# Side-chain edits in a minibinder against a Prevotella Imm51 family immunity protein

The starting design was a 63-residue minibinder with two helices, modelled on an Imm51 family immunity protein from Prevotella. All structures and changes in binding described here were computed, and none was checked by measurement.

Target sequence: MGNIFKAIKKRLSKRQRPSDGNGGLDVVEDSPYYPFSFLTNDRGEYVLALYADVEYKQDVFEDHELPGNGYDWEKLAKEYISRELPEADEQIGFDSEADMFYAYSEDENVLKQFIMGLKETCEDDDKLASLVENIDKEKICYD

Starting binder sequence: SRKYILMLIREIIEAFAVYIDLRRELATLPPNSPEARIVRRDMEITMRYIEFLKRELHKARNQ

Predicted structure:
């Protein structure tokens, strides 16, 4: 395990991380963006990530026969931007996986506005159902 | 413990972010270049680390 992690450690040391002095143990639930994680990357961008295994709002996706994976969240995020934050369409990029929703922007404030608005929408049952109904039902990503 | 589980989830997220950054870097490189080969190797190593963390998370949740 030591050798396999050396390349990862080199990449991790390049990341812009909040200094914490205690090995980086954050309580994710205390974040205003929970369950999303707000990060930076080596490209000088801000990143918003959601690990699909946490199953945030999974019941709504299942009711619409969707797996609720990172690709589904990307589609839902794009629909939200189209409806509520159209100027952000040019400022927020996506590079999601089945396991993880991944959004990025060079503009910290745009990304924060996006996630706070998206979370508010997700906590409104009628608005969330409307978004999920409008994501394209084909192109479900498996394996 | 719950604290350990949350730490594992954070580590998985950060490792996935590294993996995605590497994939974006790979897309900017000439195919078959020495640089591309290094990035592909690093992506493989990163994914092995992610899989290790997933196994640890599964163990921690089932204890």

Binder helix 1 supplied most of the contacts. Its I12, I13, F16 and I20 lay against a target surface that included Y51, M100 and Y102, while its R23 paired with target D95 and E97. Binder helix 2 rested I45, Y49 and F52 on the target's N-terminal segment, and its K54 and R61 formed salt bridges with target D99 and D53, respectively. Each mutant was made from, and compared with, the best design so far, called the current lead.

## 1. R24Y

Binder R24, in helix 1, lay against target R43, D95 and Y104 and formed a salt bridge with target E45. With tyrosine in its place, predicted affinity increased greatly, and the mutant became the current lead.

Y24 packed against target R43 and D95 and hydrogen-bonded to D95. The binder also shifted, bringing its I9 onto target V54 and its A15 onto target F5. The arginine had placed a positive charge beside that of target R43, so a neutral ring probably relieved repulsion while offering a polar tip to the aspartate.

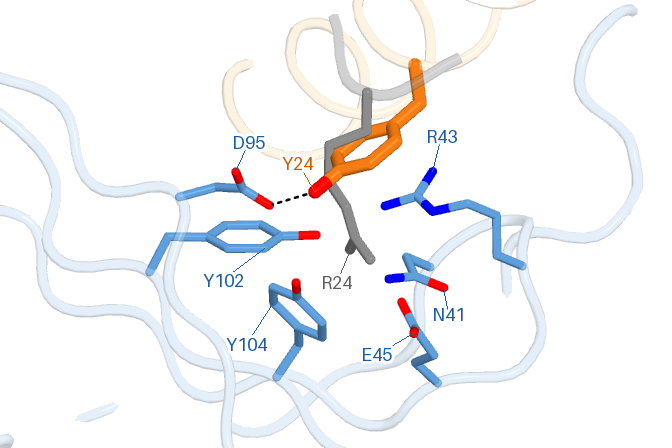
R24Y near target R43, E45 and D95, with the old side chain in gray, the new one in orange and target residues in blue. Dashes in these pictures mark polar contacts in a single prediction; a bond that most other predictions lack is treated as absent in the text.

## 2. I20V

Binder I20, one helical turn from Y24, rested on target Y102. Shortening it to valine left predicted affinity essentially unchanged, and the edit was not kept.

V20 still reached target Y102 and also touched D95. The additional carbon of isoleucine appeared to be dispensable.

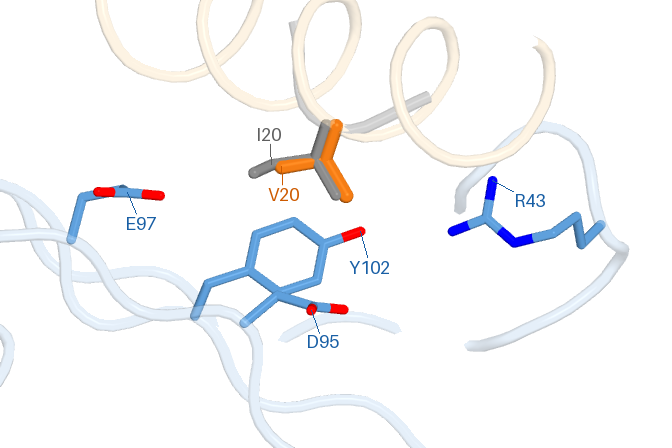
I20V with target R43, D95, E97 and Y102.

## 3. I20F

The same isoleucine, in contact with target Y102, was replaced by phenylalanine. The result was a large predicted loss, and I20 stayed.

F20 touched target E97, M100 and Y102, but binder Y24 lost both its packing and its hydrogen bond with target D95. The bulky ring may have made its contacts at the expense of a more valuable neighbor.

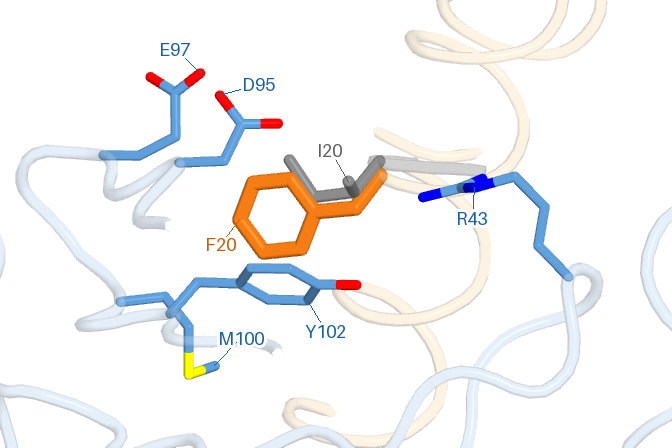
I20F with target D95, E97, M100 and Y102.

## 4. F16Q/F52V

Binder F16, in helix 1, lay on target D99 and M100, whereas F52, in helix 2, had no persistent target contact in the current lead. The modelled interaction got much weaker, and the pair was rejected.

Q16 retained only target M100, V52 remained unengaged, and binder Y24 no longer packed on target D95. Replacing a broad nonpolar face with an amide at position 16 was the likelier cause, although the edits were not separated.

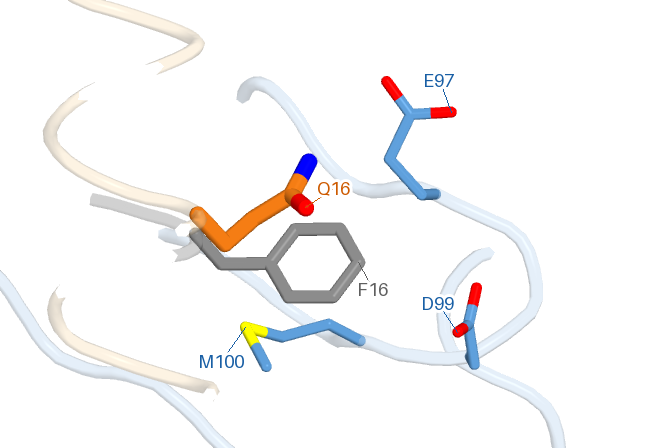
F16Q with target E97, D99 and M100.

## 5. Y24F

This edit removed the hydroxyl from binder Y24, which packed on target R43 and D95 and hydrogen-bonded to the latter. Predicted affinity decreased, so tyrosine was retained.

F24 kept target R43 but lost contact with D95. Because the two side chains differ only in the hydroxyl, the comparison suggested that the hydrogen bond contributed beyond the packing of the ring.

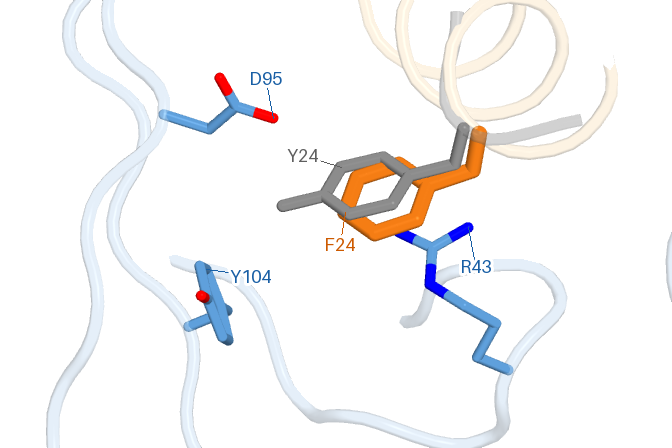
Y24F with target R43, D95 and Y104.

## 6. I20L

Binder I20, seated on target Y102, was exchanged for its isomer leucine. The mutant was expected to be a weaker binder and was set aside.

L20 touched target D95 and Y102, but binder Y24 again lost its packing on D95. Isoleucine and valine branch next to the backbone, whereas leucine and phenylalanine carry their bulk farther out. The series thus suggested that a compact, beta-branched residue left the most room for Y24 to settle.

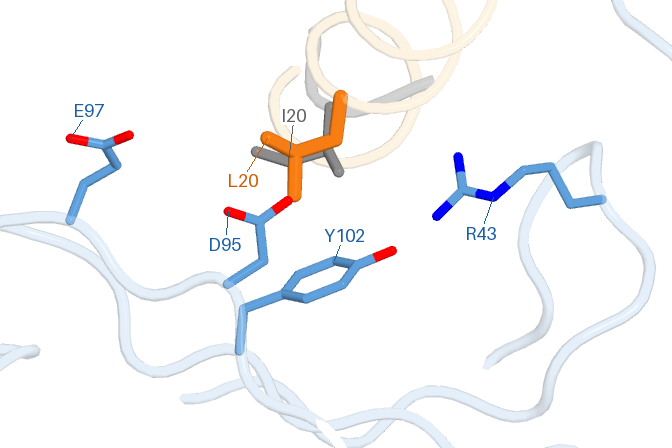
I20L with target R43, D95, E97 and Y102.

## 7. Y24R/R61A

Binder Y24, which engaged target R43 and D95, was returned to arginine, and binder R61, salt-bridged to target D53 from the end of helix 2, became alanine. Predicted affinity fell sharply, and neither edit was kept.

R24 regained its salt bridge with target E45 but again sat beside the positive R43, while A61 made no lasting contact. Given mutant 1, the reversion could plausibly explain the loss alone, leaving the value of R61 unresolved.

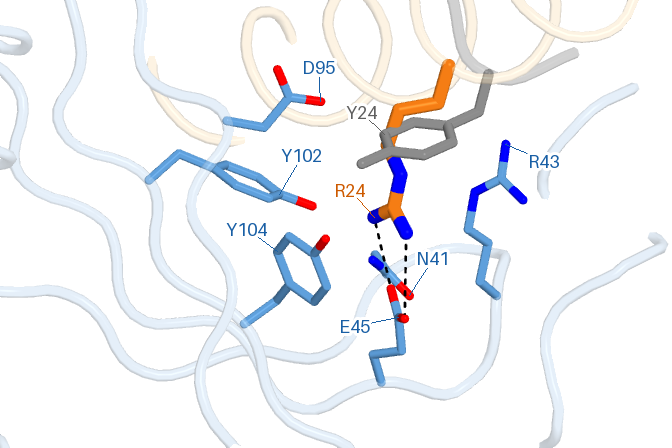
Y24R with target R43, E45, D95 and Y104.

## 8. E11P/R23E

In binder helix 1, E11 only grazed target F5, while R23 formed salt bridges with target D95 and E97. Editing both gave a predicted loss, and the current lead stood.

P11 had no stable target contact, and E23 placed a negative charge next to two acidic residues. Repulsion was a likely cause, but proline lacks the backbone NH needed within a helix and may also have contributed.

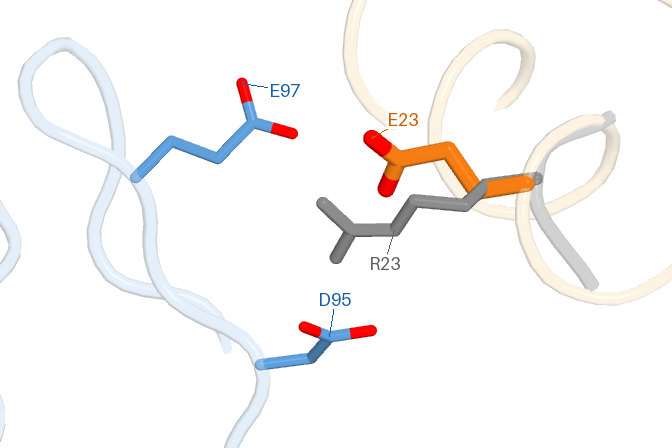
R23E with target D95 and E97.

## 9. R48W/Y49W

In binder helix 2, R48 brushed target M1, and Y49 lay against target M1, G2 and F5. With tryptophan at both positions, the modelled interaction was about as strong as before, and the pair was not adopted.

W49 covered the same target residues as tyrosine, and W48 found no regular partner. The larger rings apparently fitted without adding useful contact.

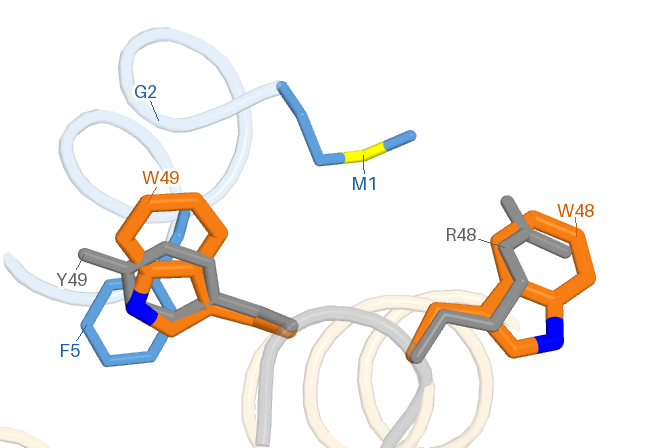
R48W/Y49W with target M1, G2 and F5.

## 10. D21F

Binder D21, in helix 1, formed a salt bridge with target R43 and hydrogen-bonded to the backbone of target D42, despite lying near that residue's negative charge. The phenylalanine mutant was expected to be a far weaker binder and was discarded.

F21 packed on target L25, N41 and V47, and the binder shifted. Binder Y24 lost its packing on target R43 and its hydrogen bond to D95, and binder R2 lost its salt bridge with target E29. The aspartate had probably helped to position the helix through polar contacts that a ring could not supply.

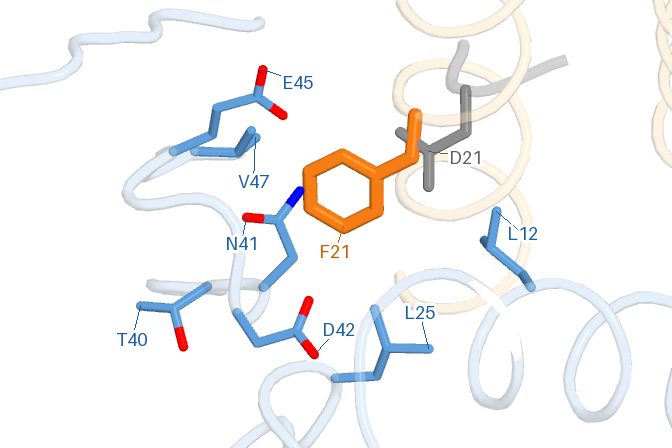
D21F with target L25, N41, D42 and V47.

## 11. I12F/L57N

Binder I12, in helix 1, packed on target Y51, and binder L57, in helix 2, lay lightly against target Y51 and D53. The modelled interaction got weaker, so both original residues remained.

F12 extended from target Y51 to D99 and M100, N57 stayed marginal, and binder V18 lost contact with target K9. Crowding by the ring or poorer packing around the asparagine was possible, but the contacts did not settle the cause.

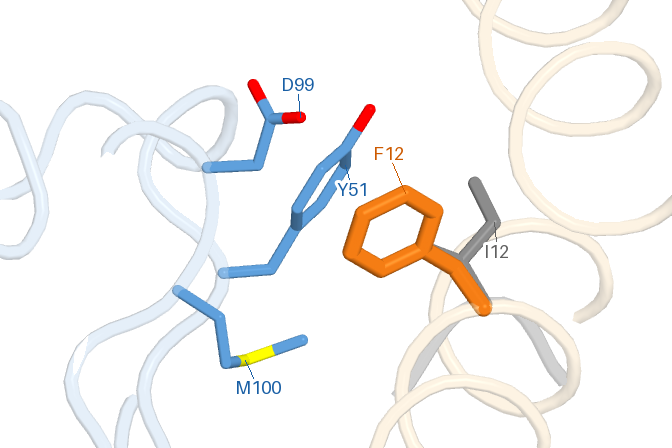
I12F with target Y51, D99 and M100.

## 12. I13V

Binder I13, in helix 1, pressed against target S37, Y51 and M100, all in strands. Trimming it to valine produced a predicted gain, and this mutant became the current lead.

V13 retained only target M100, and binder M7 picked up a contact with target L25. Since the smaller residue did better while touching less, isoleucine may have been slightly too large for the helix to sit comfortably on the sheet.

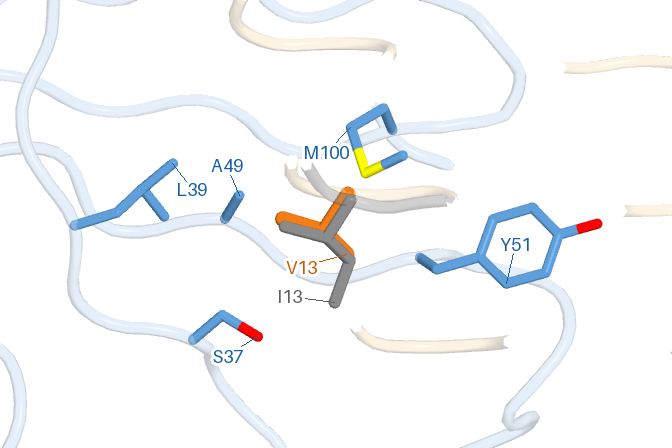
I13V with target S37, Y51 and M100.

## 13. E11Q

Binder E11, which only skimmed target F5, was changed to its neutral amide. Predicted affinity hardly moved, and glutamate was kept.

Q11 made no persistent contact, suggesting that charge mattered little here. The contact between binder M7 and target L25 disappeared without evident cost, which argued against it as the source of the preceding gain.

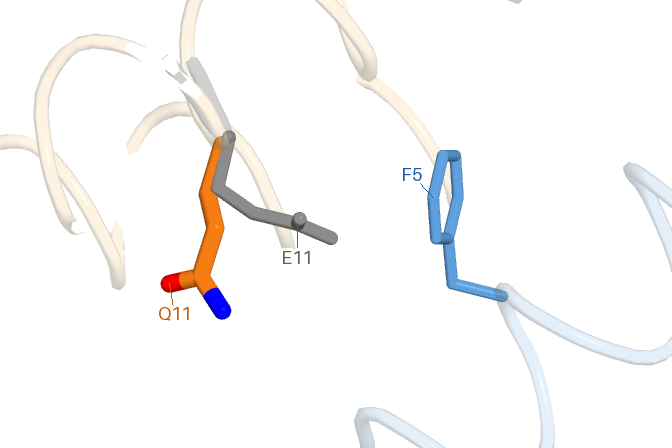
E11Q with target F5.

## 14. E14Q/I50M

Binder E14, in helix 1, formed a salt bridge with target K9, while binder I50, in helix 2, had no regular target contact. Predicted affinity increased, and both edits passed into the current lead.

Q14 only brushed target F5 and K9, and M50 just reached target D99 and M100. These faint contacts did not explain the gain, and neither edit was tested alone. The salt bridge was at least dispensable in this combination.

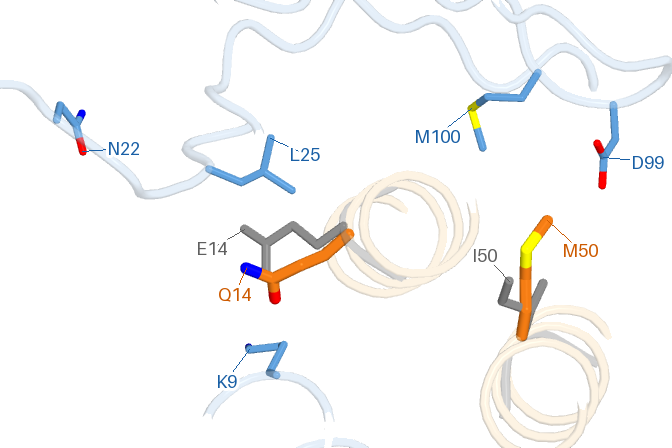
E14Q/I50M with target K9, L25, D99 and M100.

## 15. E25L/D42E

Binder E25, in helix 1, and binder D42, in helix 2, both formed salt bridges with target R11, and D42 also touched target I8. The mutant showed no appreciable predicted gain or loss and was not carried forward.

The binder shifted, with its L25 against target I4, A7 and R11 and its E42 against target L12. Both salt bridges were lost, as was the packing of binder I45 and Y49 on target I8 and F5, respectively. New nonpolar contacts may have roughly offset these losses.

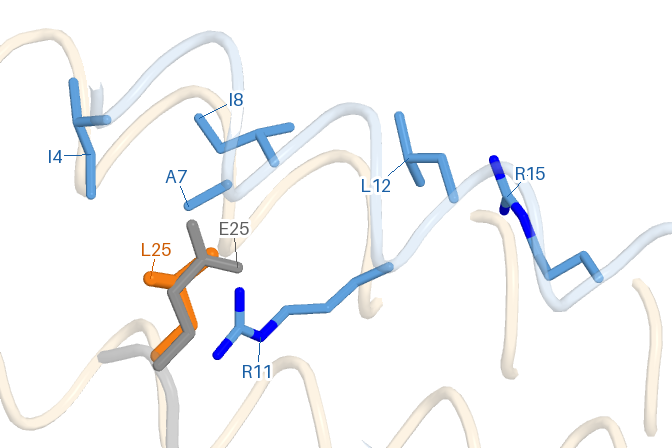
E25L with target I4, A7, I8 and R11.

## 16. E11A/F16M

Binder E11 remained at the fringe of target F5, while binder F16 now lay across target E97, M100 and Y102. The double mutant was expected to be a weaker binder, and the current lead was retained.

A11 had no lasting contact. M16 kept target E97 and M100 but lost Y102, and binder I20 lost a contact with target D95. Together with mutant 4, this pointed to a preference for an aromatic ring at position 16, although neither mutant isolated that edit.

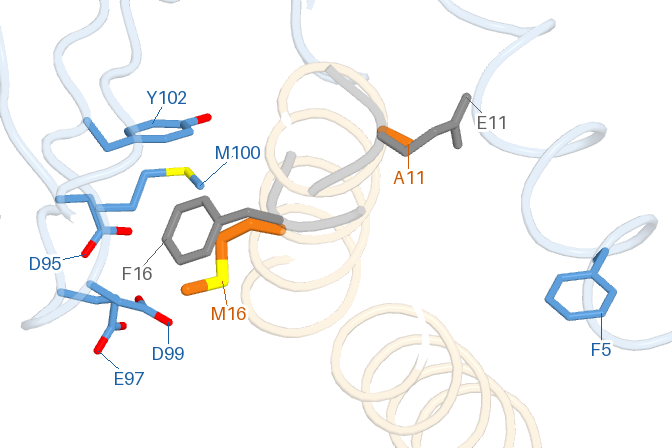
E11A/F16M with target F5, E97, M100 and Y102.

## Final design and the preferences of the target

The best design overall was mutant 14, which carried I13V/E14Q/R24Y/I50M. It was expected to be a much stronger binder than the starting design, and its interface was modelled with confidence.

Final binder sequence: SRKYILMLIREIVQAFAVYIDLRYELATLPPNSPEARIVRRDMEITMRYMEFLKRELHKARNQ

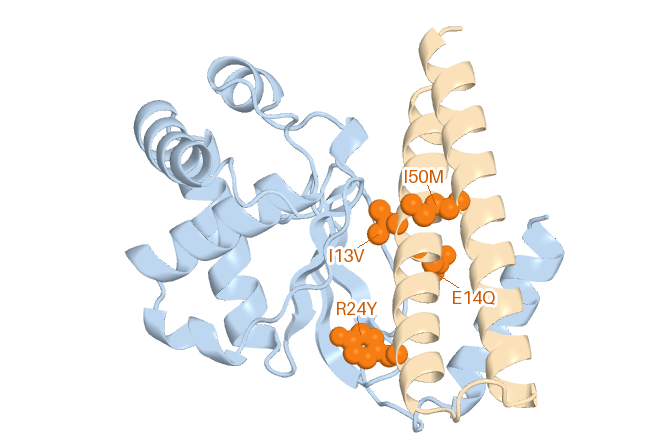
The final complex, with the target in pale blue, the binder in pale orange and side chains that differ from the start as orange spheres.

The predictions favored a helix 1 that combined compact nonpolar residues with well-placed polar groups. The clearest preference was for tyrosine at binder position 24, with its ring against target R43 and a hydrogen bond to D95. They also favored aspartate at 21 facing target R43, valine at 13 against target M100, and isoleucine or valine at 20 against target Y102. Evidence from paired edits, and therefore less certain, supported phenylalanine at binder position 16, arginine at 23 beside target D95 and E97, and the combination of Q14 and M50.

Binder helix 2 covered the target's nonpolar N-terminal segment with I45 and Y49, and tryptophan appeared tolerable at 49. Its K54 and R61 kept their salt bridges with target D99 and D53, though their individual value was not established.

The predictions disfavored arginine at binder position 24, phenylalanine at 21, and leucine or phenylalanine at 20, and they gave reason to avoid an acid at 23. Added bulk that reached more of the target repeatedly coincided with a predicted loss, particularly when it disturbed the contact between binder Y24 and target D95.